User: The target is the toxin RelG, and the binder is a nanobody.

Target sequence: MKYEVDYPEKIFKRDFRPLSPEIRKKIKKLIEDEIAFNPFKVGKPLSGNLKGYRSFRTKDCRIVYRINIAEHKIIPASVGYRKDVYDKIPLDLL

Starting nanobody: DVQLQASGGGSVQAGGSLRLSCVASQNLDDDWLLGWYRQVPGSQRERVALIFGDFTFYAGSVEGRFTISRDNAKNSIYLQMNNLKPEDSAVYYCRANDEGDYWGQGTQVTVSS

Co-folded model of the target and the binder:
Amino acid sequence: MKYEVDYPEKIFKRDFRPLSPEIRKKIKKLIEDEIAFNPFKVGKPLSGNLKGYRSFRTKDCRIVYRINIAEHKIIPASVGYRKDVYDKIPLDLL
Amino acid sequence: DVQLQASGGGSVQAGGSLRLSCVASQNLDDDWLLGWYRQVPGSQRERVALIFGDFTFYAGSVEGRFTISRDNAKNSIYLQMNNLKPEDSAVYYCRANDEGDYWGQGTQVTVSS
């Protein structure tokens, strides 16, 4: 059953605003059409300071998210161009 | 300083439709985070819909029934509400956010069974 997507307000100005319109549409589609349907399967678990989060990657971009099982939601925590992902994962995700 | 004027609320029977409008005092481009929120007395204000560029988001309770849109030529944000239900009754507020955070005064929507 599809998870509801709960976009934190900060992600729009911090992460989406710098992206091209094409990449924004691609990321939305990946979140809503891929991650939301199989959030435990499609993303790779992260460790260290990002334990509890998962990362979904394509050639162009990366999406960091977490899963709220009790509310049946996924929460995108960070999005961006793939080239920026490792060095720019924000520590203040929400 | 941006001022937002919300309108279009009213009373309708369940299953009916309304279109909310929100006019801004200045031009709102694709960099603004625009949205509609609603509040019933005694509850927290809840996010109904957001628009950011071409990018739209909806609360699960309204998805498929409500459509957010904007008209940059008219400095306006809209919420088309179809198949209205009594639980949609609330005061609806538009919001525009960029460097500042601006809210409309609200417009009442009442859906009777």

Where is the site?

Model: It is a mostly helical surface of RelG, with aromatic Tyr7, Phe12 and Phe16, acidic Glu9, and basic Lys13, Arg17, Arg24, Lys25 and Lys28. Numbering is sequential along each chain, rather than by an antibody scheme. All structures and effects on binding here are computational predictions, not measurements.

User: What does the nanobody substitution D31Q do?

Model: Asp31, in CDR1, hydrogen-bonds to target Arg17 through a backbone contact. With glutamine, the modelled interaction is about as strong as before. Gln31 keeps that bond and adds another to Arg17, for no evident gain, so the starting design stays.

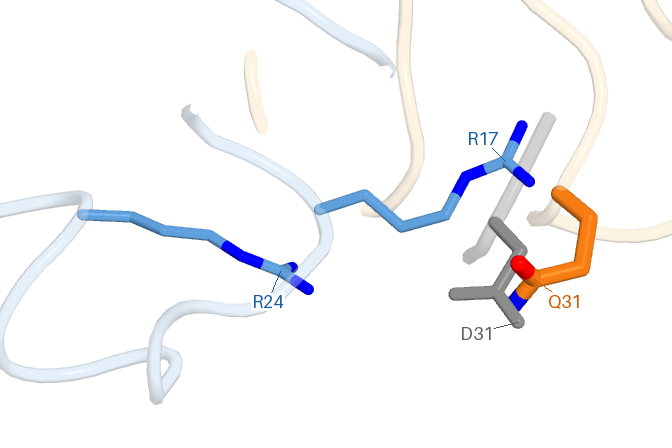
D31Q near target Arg17 and Arg24, with the old side chain gray, the new one orange and target residues blue. The close-ups each come from a single predicted structure, whose polar contacts are dashed; the text counts only contacts that most of the models share.

User: What about L33I?

Model: Leu33, also in CDR1, rests against target Phe12. The modelled interaction gets stronger, making this the best design so far. Ile33 reaches target Lys13 and Arg17 as well as Phe12, so its branched shape probably fits better. Elsewhere, nanobody Tyr37 gains contact with target Glu9, and nanobody Arg47 with Phe12, while polar links to target Asp6, Lys13 and Lys28 are lost.

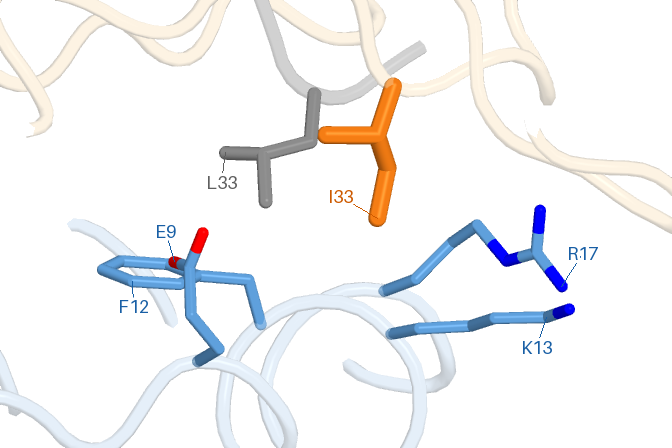
L33I with target Glu9, Phe12, Lys13 and Arg17.

User: And I33T on that design?

Model: Ile33 lies against target Phe12, Lys13 and Arg17. Threonine weakens the modelled interaction. It makes no consistent contact with RelG, probably being too small and polar for this spot.

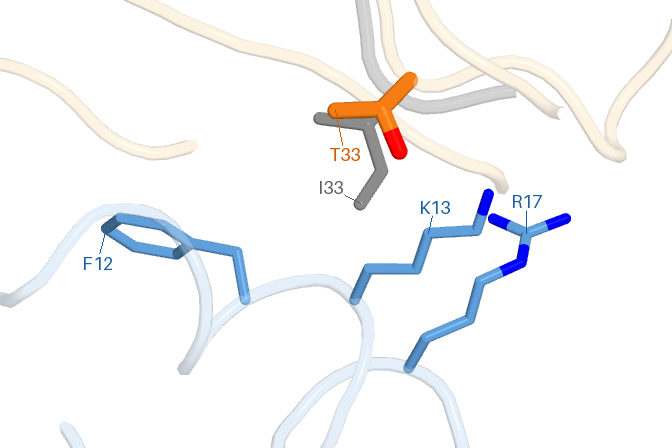
I33T with target Phe12, Lys13 and Arg17.

User: How does F52W fare?

Model: Phe52, in CDR2, contacts target Phe12, Phe16, Arg17 and Arg24. The variant has a weaker modelled interaction. Trp52 keeps the other contacts but loses Phe12, suggesting that the larger ring sits less well.

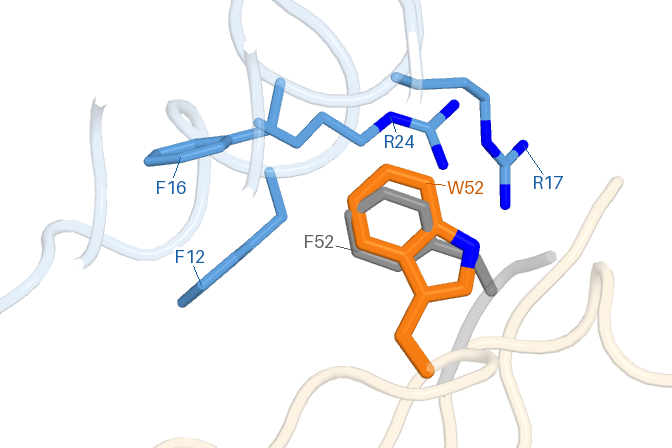
F52W with target Phe12, Phe16, Arg17 and Arg24.

User: What happens with L50F?

Model: Leu50, in CDR2, touches target Phe12. The modelled interaction becomes far weaker. The prediction settles on no reliable arrangement, so new contacts cannot be read, but a rigid ring may crowd the space beside Phe12.

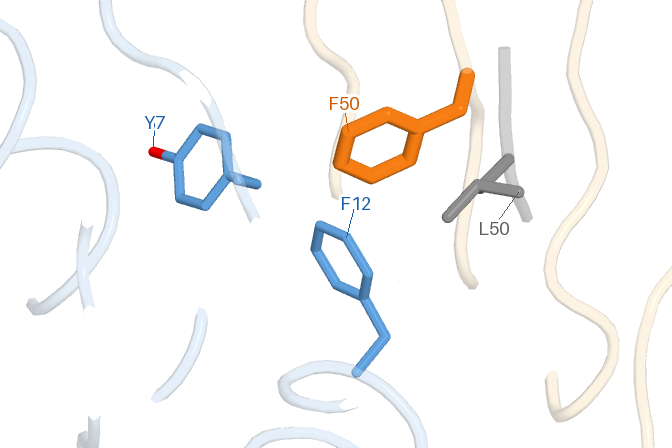
L50F with target Tyr7 and Phe12.

User: What does I33D do?

Model: It replaces the isoleucine against target Phe12, Lys13 and Arg17. A much weaker modelled interaction results, with no dependable pose. Despite the positive charges nearby, this position appears to need hydrophobic packing, as threonine also suggests.

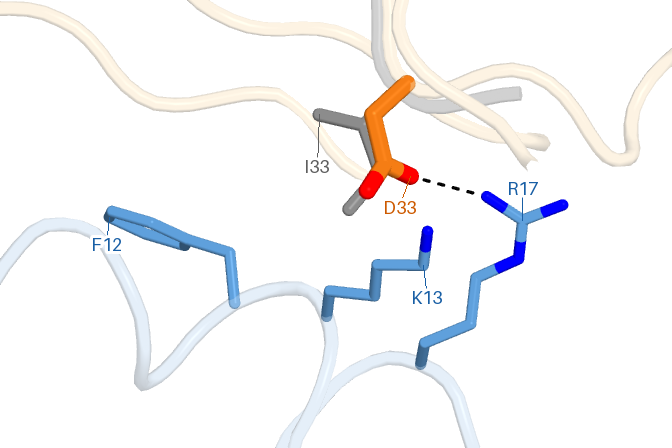
I33D with target Phe12, Lys13 and Arg17.

User: And D31S?

Model: Asp31 still has its backbone hydrogen bond to target Arg17. Serine strengthens the modelled interaction, and the best design so far now carries L33I+D31S. Ser31 makes the same bond, so the contacts do not explain the gain.

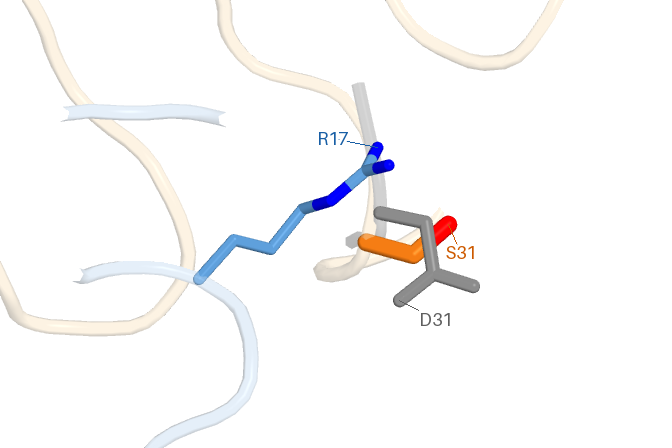
D31S with target Arg17.

User: What about F52Y+F57Y?

Model: Phe52 meets target Phe12, Phe16, Arg17 and Arg24, while Phe57, also in CDR2, meets target Tyr7 and Phe12. Together the substitutions make the modelled interaction far weaker, and the binder's placement is uncertain. Burying hydroxyls may be costly, but this variant cannot separate their effects.

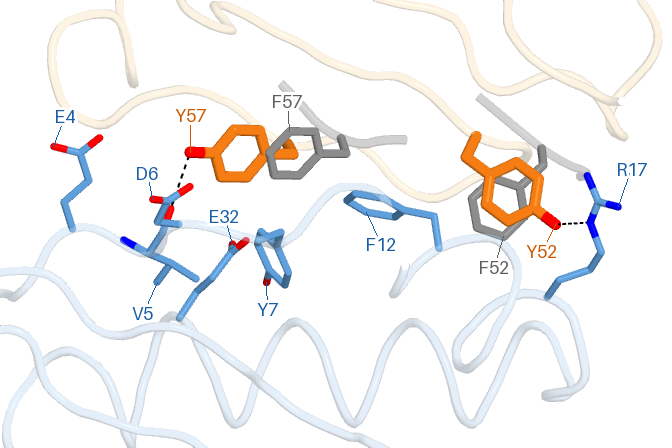
F52Y+F57Y with target residues including Tyr7, Phe12, Arg17 and Glu32.

User: How does F55Y do?

Model: Phe55, in CDR2, sits against target Phe12, Phe16, Arg24 and Lys28. The modelled interaction weakens sharply. No trustworthy pose emerges; perhaps the hydroxyl makes the side chain too long for its space.

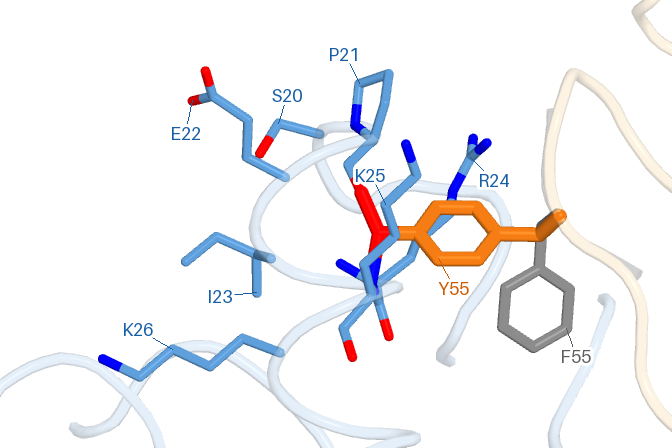
F55Y with target residues Ser20 through Lys26.

User: What comes of S31E+D54I?

Model: Ser31 has the backbone bond to target Arg17, and Asp54, in CDR2, only grazes target Pro21 and Lys25. This pair leaves the modelled interaction much weaker, without a convincing pose. Removing an acid near Lys25 could matter, but neither substitution can be singled out.

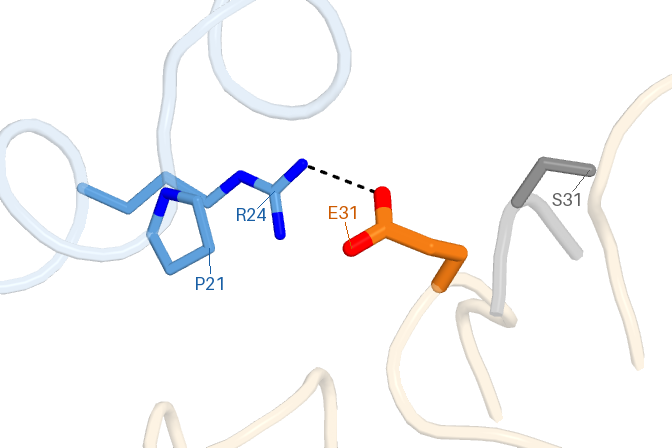
S31E with target Pro21 and Arg24.

User: And F52Y alone?

Model: Phe52 again starts against target Phe12, Phe16, Arg17 and Arg24. Here too the modelled interaction is far weaker, with no reliable placement. This hydroxyl is therefore disruptive by itself, plausibly through crowding or burial without a partner. The effect of F57Y remains unknown.

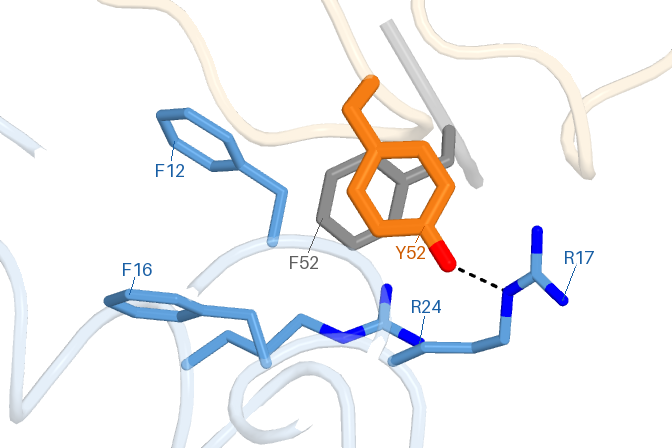
F52Y with target Phe12, Phe16, Arg17 and Arg24.

User: What does F55D+N97I do?

Model: Phe55 contacts target Phe12, Phe16, Arg24 and Lys28, while Asn97, in CDR3, only brushes target Lys13 and Arg17. The modelled interaction gets stronger, and both substitutions join the best design so far.

Asp55 forms salt bridges with target Arg24 and Lys25 and lies against Lys25 and Lys28, while Ile97 packs against Lys13. Nanobody Glu99 gains a salt bridge to Arg17 and a backbone bond to Lys13, and nanobody Thr56 regains its backbone bond to Lys28. In exchange, nanobody Ile33 and Asp98 lose contacts with Lys13, and Phe52 loses Phe12. A short acid plausibly suits the basic patch, and isoleucine the lysine's hydrocarbon stem, but neither can take the credit alone.

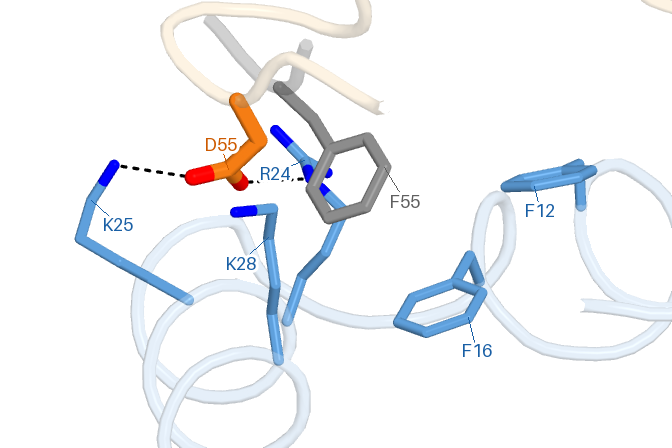
F55D with target Phe12, Phe16, Arg24, Lys25 and Lys28.

User: What about F57L+E99D?

Model: Phe57 now contacts target Tyr7, Phe12 and Lys28, and Glu99, in CDR3, has those links to target Lys13 and Arg17. The modelled interaction turns far weaker, and the pose is unresolved. Loss of the ring, the acid's shorter reach, or both could be responsible.

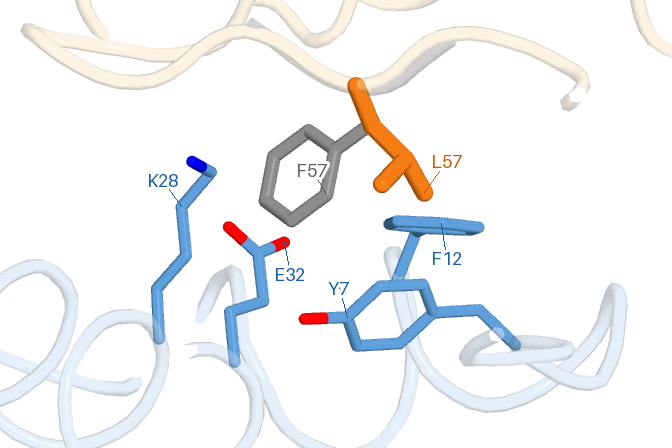
F57L, overlaid on the earlier design's pose, with target Tyr7, Phe12, Lys28 and Glu32.

User: How does F52N fare?

Model: Phe52 now lies against target Phe16, Arg17 and Arg24. Asparagine greatly weakens the modelled interaction, leaving no credible pose. A small amide probably cannot replace the ring's packing. Given the tryptophan and tyrosine results, both size and nonpolar character seem to matter.

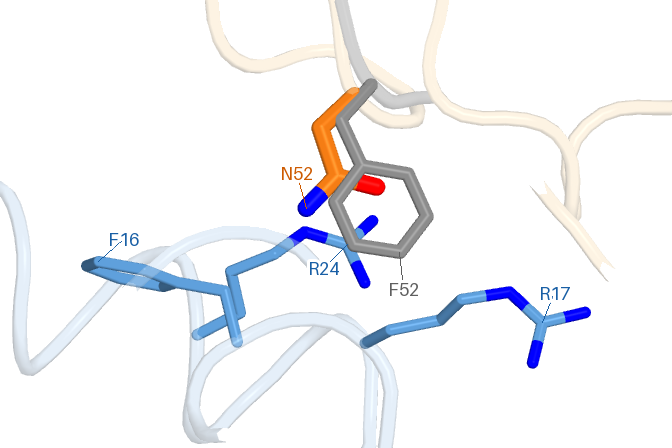
F52N, overlaid on the earlier design's pose, with target Phe16, Arg17 and Arg24.

User: And D55G+F57I?

Model: Asp55 pairs with target Arg24 and Lys25 and touches Lys28; Phe57 contacts target Tyr7, Phe12 and Lys28. The variant's modelled interaction is much weaker, with no settled placement. It removes both a charge and an aromatic ring, and either loss might account for that.

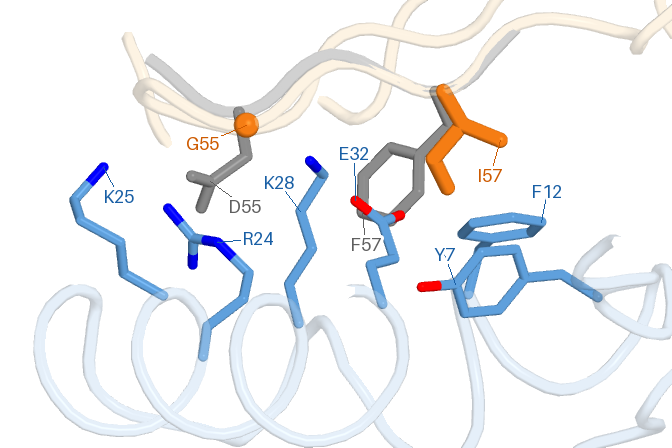
D55G+F57I, overlaid on the earlier design's pose, with target Tyr7, Phe12, Arg24, Lys25, Lys28 and Glu32.

User: What happens with D98E?

Model: Asp98, in CDR3, makes only glancing contact with target Lys13 and Arg17. The modelled interaction is essentially unchanged, so the substitution is not kept. Glu98 gains a backbone hydrogen bond to Arg17 while nanobody Ser31 loses its own, which may be an even trade.

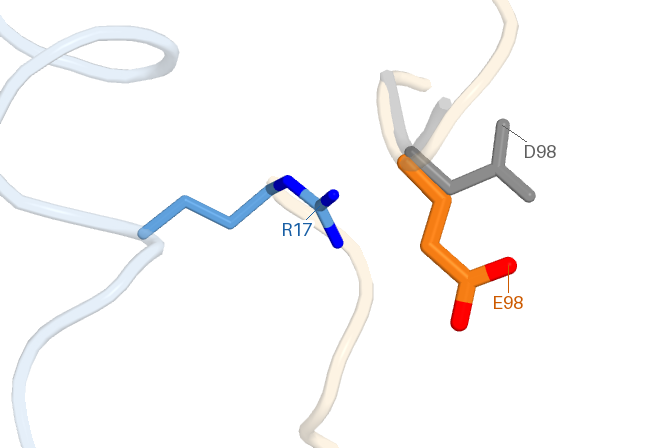
D98E with target Arg17.

User: What does G53L do?

Model: Gly53, in CDR2, hardly reaches target Arg24. With leucine, the modelled interaction gets weaker. Leu53 packs against Arg24, nanobody Ile33 gains Lys13, and Phe52 gains Phe12 and Lys13. However, nanobody Ser31 and Ile33 lose target Arg17, and Tyr37 loses its packing against Glu9. The added bulk seems to shift the binder into a poorer fit.

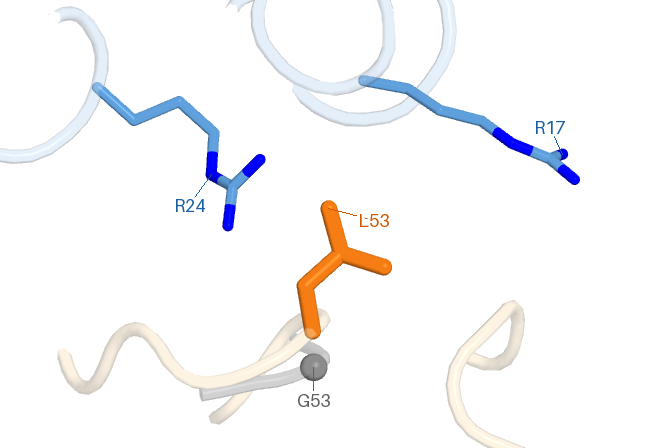
G53L, with the old binder overlaid on the new pose, beside target Arg17 and Arg24.

User: Which design is best overall?

Model: The one carrying D31S+L33I+F55D+N97I. Its modelled interaction is far stronger than the starting design's, although confidence in the predicted interface is only moderate.

Final nanobody: DVQLQASGGGSVQAGGSLRLSCVASQNLDDSWILGWYRQVPGSQRERVALIFGDDTFYAGSVEGRFTISRDNAKNSIYLQMNNLKPEDSAVYYCRAIDEGDYWGQGTQVTVSS

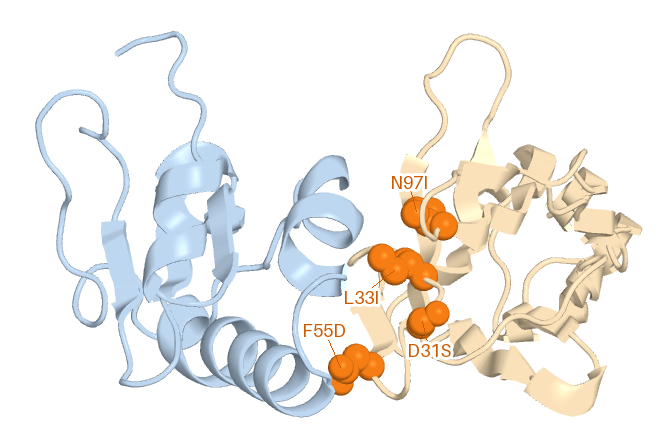
The whole final complex, with the target pale blue, the binder pale orange and side chains that differ from the start as orange spheres.

User: What does this target want from a binder?

Model: The predictions favor closely fitted hydrophobic side chains over RelG's aromatic patch. Nanobody Ile33, Leu50 and Phe57 surround target Phe12, while Phe52 covers target Phe16 and the neighboring arginines. Isoleucine fares best of those tried at 33, as does phenylalanine at 52. Phe57 looks worth keeping, though it is only ever changed alongside another residue.

Around that core, they favor complementary charges: nanobody Asp55 facing target Arg24 and Lys25, Glu99 facing Arg17, and Arg47 and Arg95 facing Glu9, which nanobody Tyr37 also hydrogen-bonds. Serine is preferred at 31, and Ile97 against target Lys13 is favored in combination with Asp55.

They argue against small polar or acidic residues at 33, extra bulk at 50 or 53, tyrosine at 55, and larger or more polar replacements for Phe52.